# A minibinder against the helical surface of ZapB

The binder covers a long, mostly helical surface of cell division protein ZapB from a Nitrospinota bacterium, where leucines, valines and methionines lie among charged and polar side chains.

Target sequence: MESRVMELSAKVEKLSRELTSTAKENARLRRLLASAEAMIKDISSGTHSGNGATGVRELTGQVEKLRHERKIIREKVSKMALMLEKVYRK

The binder has 77 residues and lays two helices against this surface.

Starting sequence: SIEEILEEQVKRDAKNLKTILDIFEEIDRVEEEVDRREPGSRRGRRIRRALRRLRRRLRRQFPFLMDSMSQLFSIES

Predicted structure:
Amino acid sequence: MESRVMELSAKVEKLSRELTSTAKENARLRRLLASAEAMIKDISSGTHSGNGATGVRELTGQVEKLRHERKIIREKVSKMALMLEKVYRK
Amino acid sequence: SIEEILEEQVKRDAKNLKTILDIFEEIDRVEEEVDRREPGSRRGRRIRRALRRLRRRLRRQFPFLMDSMSQLFSIES
Repeated sequence: MESRVMELSAKVEKLSRELTSTAKENARLRRLLASAEAMIKDISSGTHSGNGATGVRELTGQVEKLRHERKIIREKVSKMALMLEKVYRK
Repeated sequence: SIEEILEEQVKRDAKNLKTILDIFEEIDRVEEEVDRREPGSRRGRRIRRALRRLRRRLRRQFPFLMDSMSQLFSIES
């Protein structure tokens, strides 16, 4: 019994470290996505001199793909949150 | 590429969420076993208290994970 509690405690500690690492990576990726979106907005609005059509098309495509992937991930996260709430409701 | 990084991060987040759920389930199983084997005992109460502390810590981990993922996707927690 106590050994199983100690094993669970160790799993929680490992999870804590992994969540901290994951949070740092999420913050970094958020900054990258925000920067990419701002760059596309600036180019689309004509705030940059030297609008290359090929460069704008590539950046626009990357942003649209990132938005699509972000939407899919948001839906997955929402489903996981609903499952967790359902299992451990208060 | 950014897409590859995002996809890998989603996999890590999903794995972490599953781990949280698995640990909650194991805590429930241990608590049930304690209730069966040591009803009303001092040892049983001590173990249940330890399990309650672990649940509380895990509950804090879930909002932390959701806040982190929400920041990534601009999702309100």

None of these binders has been made or assayed, so all structures and outcomes are predictions. Each mutant is built from and compared with the working design, the best so far, and its mutations are kept only if it improves on that design.

1. With E3A and I75M in place, the binder is predicted to roughly match the starting design. Binder position 3 trades packing against target E69 for L66. At binder position 75, isoleucine only grazes target R74, whereas methionine lies against R30, L33 and A34. The new contacts bring no net benefit, and neither mutation is kept.

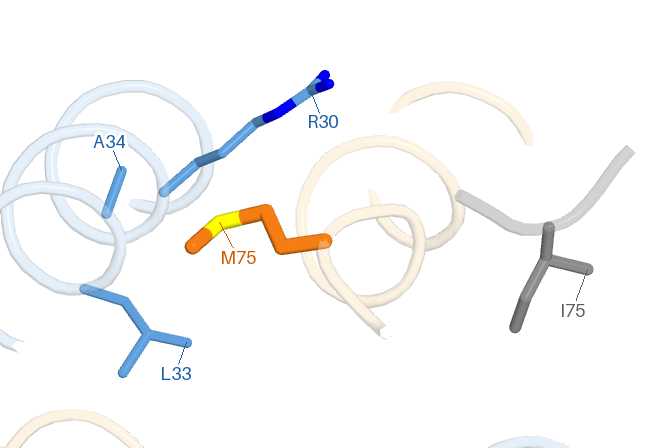
I75M beside target R30, L33 and A34, with the old binder overlaid on the new pose, the old side chain gray, the new one orange and target residues blue. Dashes in these pictures mark polar contacts in a single prediction; the discussion ignores those that don't recur across predictions.

2. In this model, F62L appears to leave binding no better or worse. The phenylalanine in helix 2 contacts target A81 and L84, while the smaller leucine keeps only L84. Gains elsewhere, including binder I75 against target R30 and L33, may offset the loss.

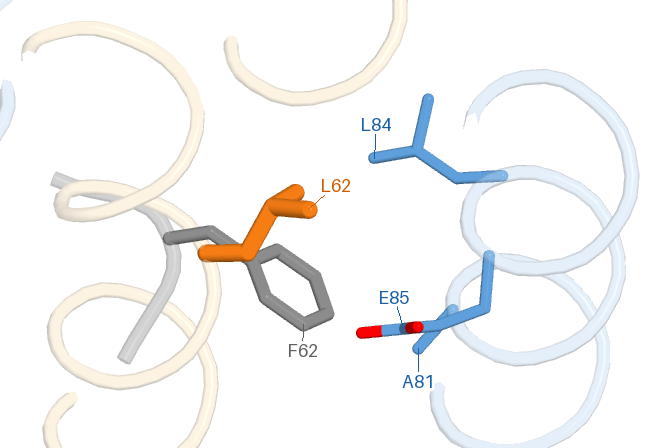
F62L beside target A81, L84 and E85.

3. The L54I mutant is expected to bind on par with the working design. This helix 2 residue stays against target L8 and S9 and exchanges V12 for V5, apparently swapping one hydrophobic contact for an equivalent one.

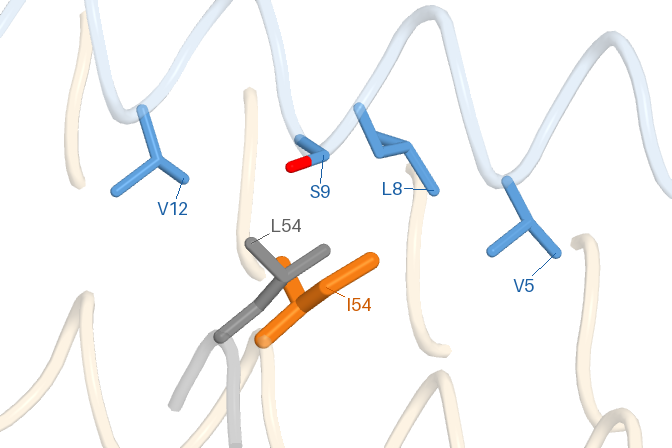
L54I beside target V5, L8, S9 and V12.

4. The predicted outcome for E76V is a gain in binding. The glutamate, near the binder's C terminus, has no stable partner on the target. Valine nestles against target R70, I73 and R74, with a backbone hydrogen bond to R74. A nonpolar side chain plausibly suits the isoleucine and the aliphatic stems of the arginines. E76V enters the working design.

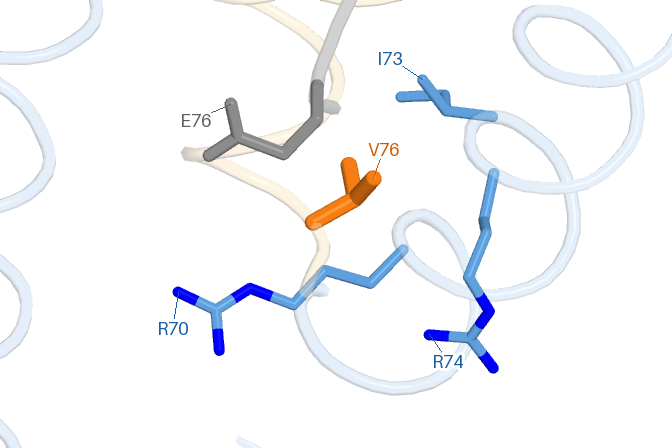
E76V beside target R70, I73 and R74, with the old binder overlaid on the new pose.

5. For the mutant with L58F and F73M, modelled binding is essentially unchanged. Binder F58 rests against target V12 and L15, which leucine only brushes, and binder M73 keeps the old ring's contacts with target R74 and V77. Both helix 2 positions stay hydrophobic, which may explain the tolerance.

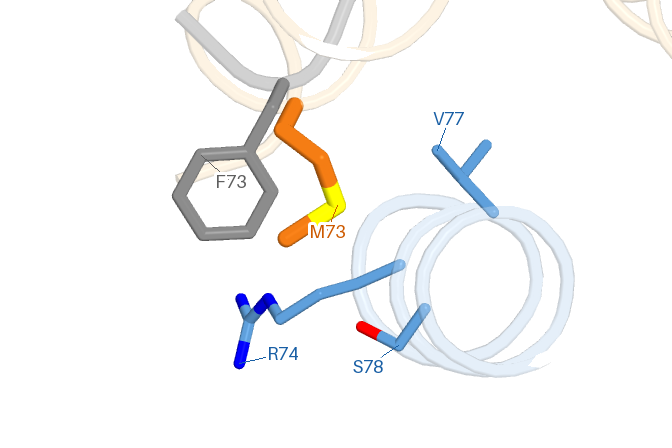
F73M beside target R74, V77 and S78.

6. With Q61L in place, the binder is predicted to match the working design. In helix 2, leucine gives up glutamine's hydrogen bond to target S16, but still contacts S16 and L19 and adds L15. The extra packing may pay for the lost bond.

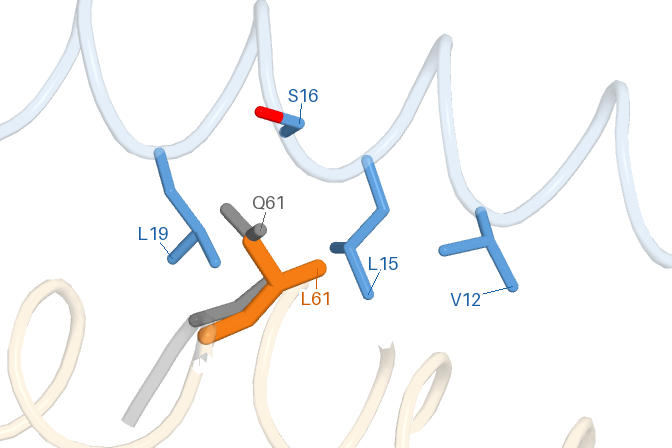
Q61L beside target V12, L15, S16 and L19.

7. In the model, E3H appears to make the binder better at holding the target. At the start of helix 1, glutamate sits against target E69, one acid against another. Histidine keeps that packing and adds a hydrogen bond to E69. Since alanine also removes the charge without a gain (albeit alongside I75M), the new bond may be what matters. E3H joins E76V in the working design.

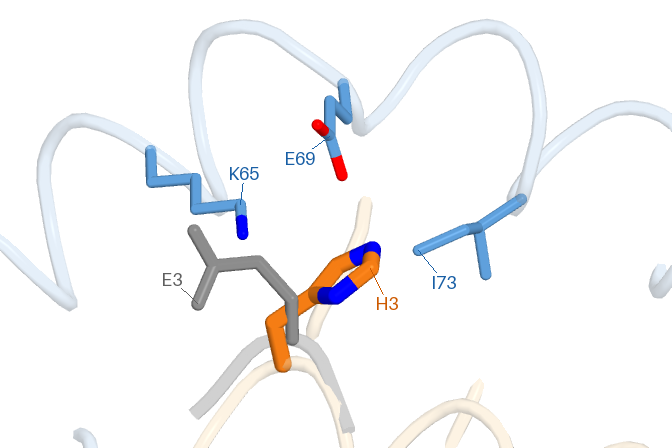
E3H beside target K65, E69 and I73.

8. F62L, now on the background of E3H and E76V, is expected to bind more loosely than the working design. Both side chains contact target L84, V87 and Y88, but leucine may fill this patch less well. The ring has a different set of neighbours than in mutant 2, which could explain why the same mutation is neutral there. Binder H3 also loses its hydrogen bond to target E69.

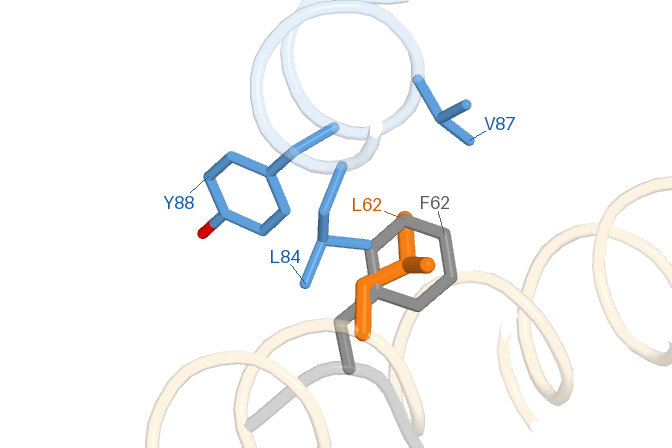
F62L beside target L84, V87 and Y88.

9. The computed outcome for V76E is a large loss in binding. Valine's packing against target I73 and R74 and its backbone hydrogen bond disappear, and the restored glutamate merely skims R70. This mirrors mutant 4 and suggests that nearby arginines do not necessarily make a good site for an acid.

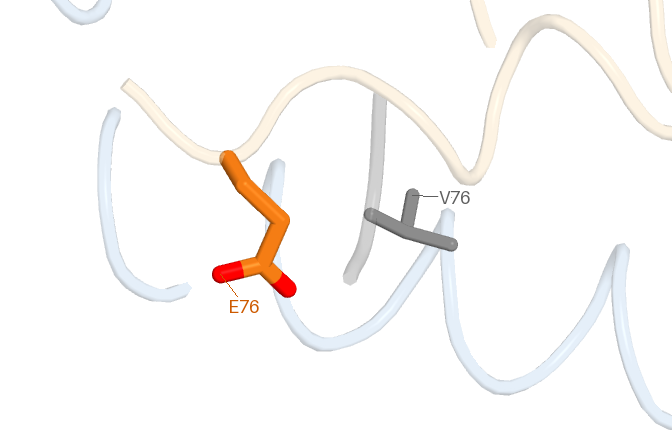
V76E, with the old binder overlaid on the new pose and no target residue near enough to draw.

10. For the L65S mutant, predicted binding deteriorates sharply. The helix 2 leucine bridges target L19 and L84, which are far apart in sequence, while serine hardly reaches L19. A small polar group probably leaves this hydrophobic junction unfilled.

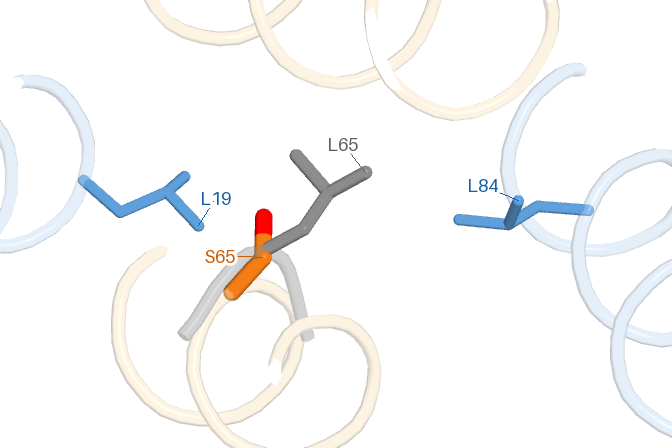
L65S beside target L19 and L84.

11. With S68E in place, the binder is predicted to fall far short of the working design. The helix 2 serine fits against target A23 and hydrogen-bonds to N26. Glutamate still bonds to N26 and gains a salt bridge with target R30, but loses the A23 contact and a backbone hydrogen bond to N26. The close fit of a small residue seems worth more than the charge pair.

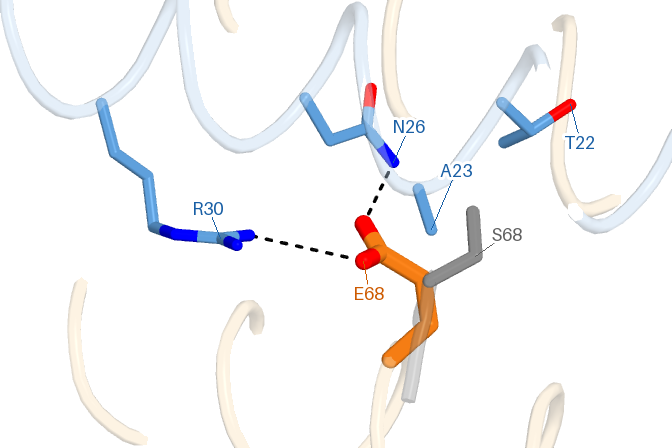
S68E beside target T22, A23, N26 and R30.

12. In this model, E26L appears to weaken binding. The helix 1 glutamate forms a salt bridge with target R4 and touches L8. Leucine keeps L8 and adds target K11, but that packing probably cannot replace the salt bridge.

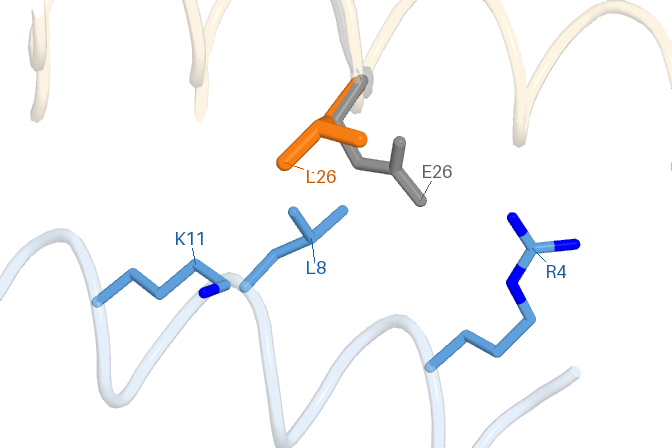
E26L beside target R4, L8 and K11.

13. The Q9R mutant is expected to bind less tightly than the working design. The helix 1 glutamine rests against target N26, whereas arginine hydrogen-bonds to N26 and leans on T22. These local contacts do not explain the decline, though binder R12 losing its salt bridge with target E18 may contribute.

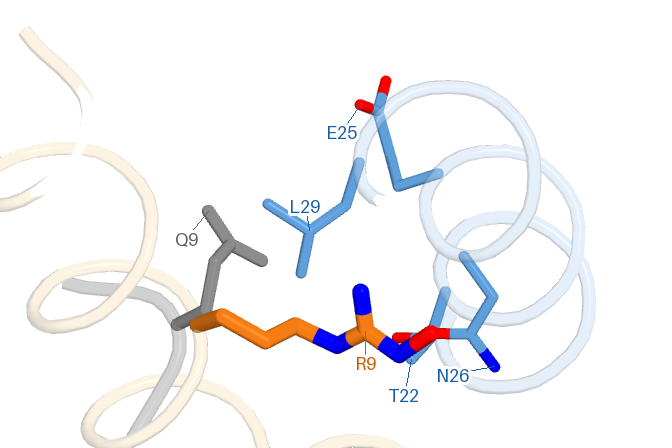
Q9R beside target T22, E25, N26 and L29.

14. The predicted outcome for Q61V is a loss in binding. Valine stays against target S16 and L19 without glutamine's hydrogen bond to S16. Leucine gives up the same bond at no apparent cost in mutant 6, so the difference may be that the shorter valine cannot compensate by reaching target L15.

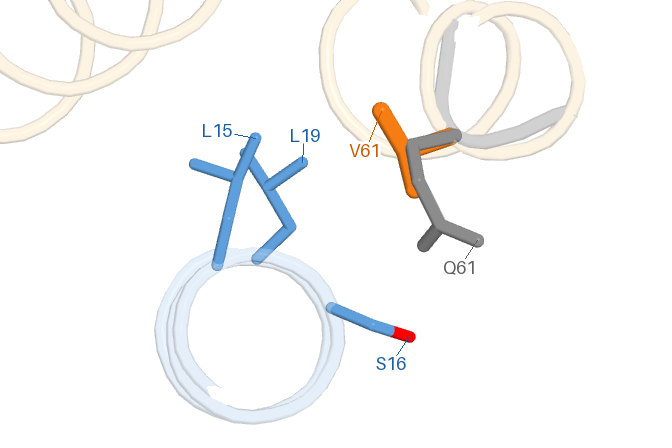
Q61V beside target L15, S16 and L19.

15. For the M66R mutant, computed binding stays about the same. The helix 2 methionine lies against target L84, while arginine makes only glancing contact with L84, E85 and Y88. The methionine's packing therefore seems dispensable.

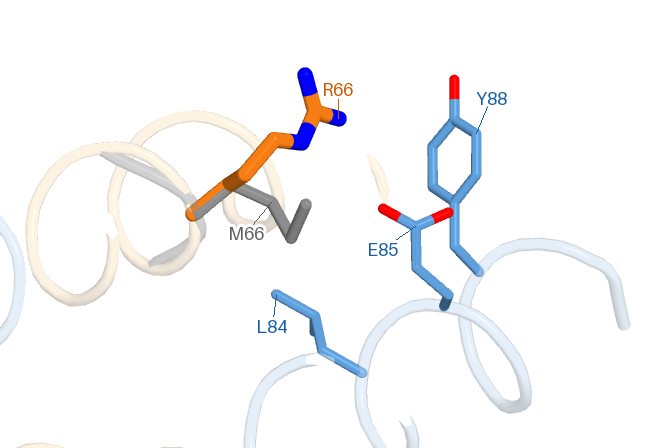
M66R beside target L84, E85 and Y88.

16. With F64L in place, the binder is predicted to keep level with the working design. Either side chain contacts target L19 from helix 2, suggesting that the aromatic ring is not needed.

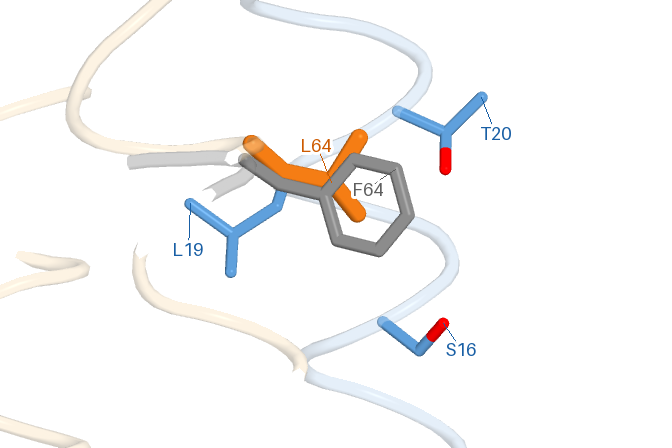
F64L beside target S16, L19 and T20.

17. In the model, A14N appears to leave the binder worse at binding. The helix 1 alanine scarcely meets target M80, and asparagine makes fuller contact, perhaps at the cost of placing a polar amide against a nonpolar side chain. Binder I2 also loses its backbone hydrogen bond to target Q62, as in mutants 8 to 14, so these penalties may not be wholly local.

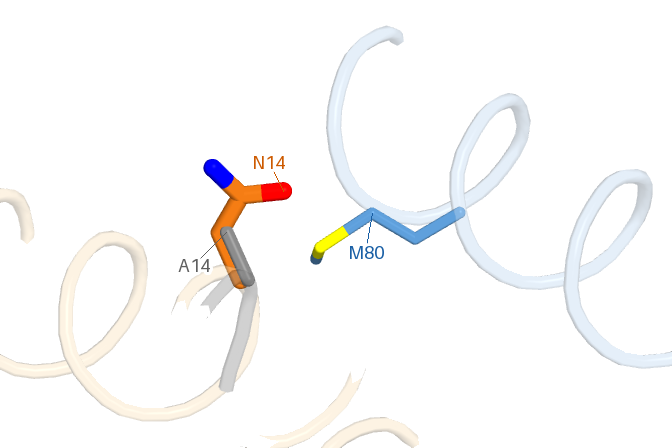
A14N beside target M80.

18. The mutant with L21N and L54T is expected to bind more tightly than the working design. In helix 1, N21 keeps leucine's contact with target V87 and adds a hydrogen bond to target K90, which also gains a salt bridge with binder E25. In helix 2, T54 retains target L8 but lets go of S9 and V12. The polar contacts at K90 are a plausible source of the gain, but neither mutation is tested alone. Both are kept.

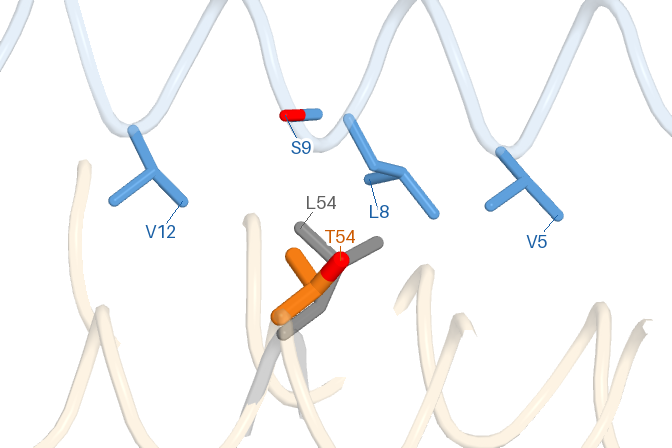
L54T beside target V5, L8, S9 and V12.

The best design overall is mutant 18, which carries E3H, L21N, L54T and E76V. It is predicted to bind far better than the starting design, and its interface is modelled with confidence.

Final sequence: SIHEILEEQVKRDAKNLKTINDIFEEIDRVEEEVDRREPGSRRGRRIRRALRRTRRRLRRQFPFLMDSMSQLFSIVS

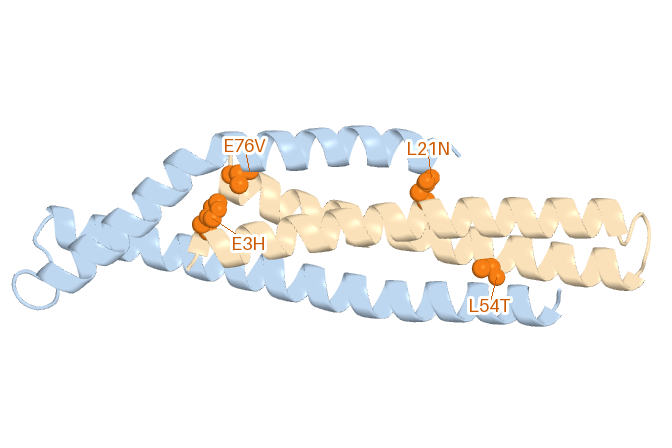
The final complex, with the target pale blue, the binder pale orange and the side chains that differ from the start as orange spheres.

Against this target, the predictions favor hydrophobic side chains at a few key binder positions: leucine at 65 against target L19, valine at 76 against target R70, I73 and R74, and phenylalanine at 62 against target L84, V87 and Y88. They favor small residues at binder position 68, where serine fits target A23 and N26, and at 14, where alanine faces target M80.

Around that packing, they favor matched polar partners: histidine at binder position 3 for target E69, glutamate at 26 for target R4, and asparagine at 21 for target K90, the last supported only in combination with threonine at 54. Binder position 61 accepts glutamine or leucine, while 54, 64 and 66 tolerate the substitutions tried, as do 58 and 73 when changed together.

The predictions argue most strongly against glutamate at binder position 68 or 76 and serine at 65. They also disfavor arginine at 9, asparagine at 14, leucine at 26, valine at 61 and, once H3 and V76 are present, leucine at 62.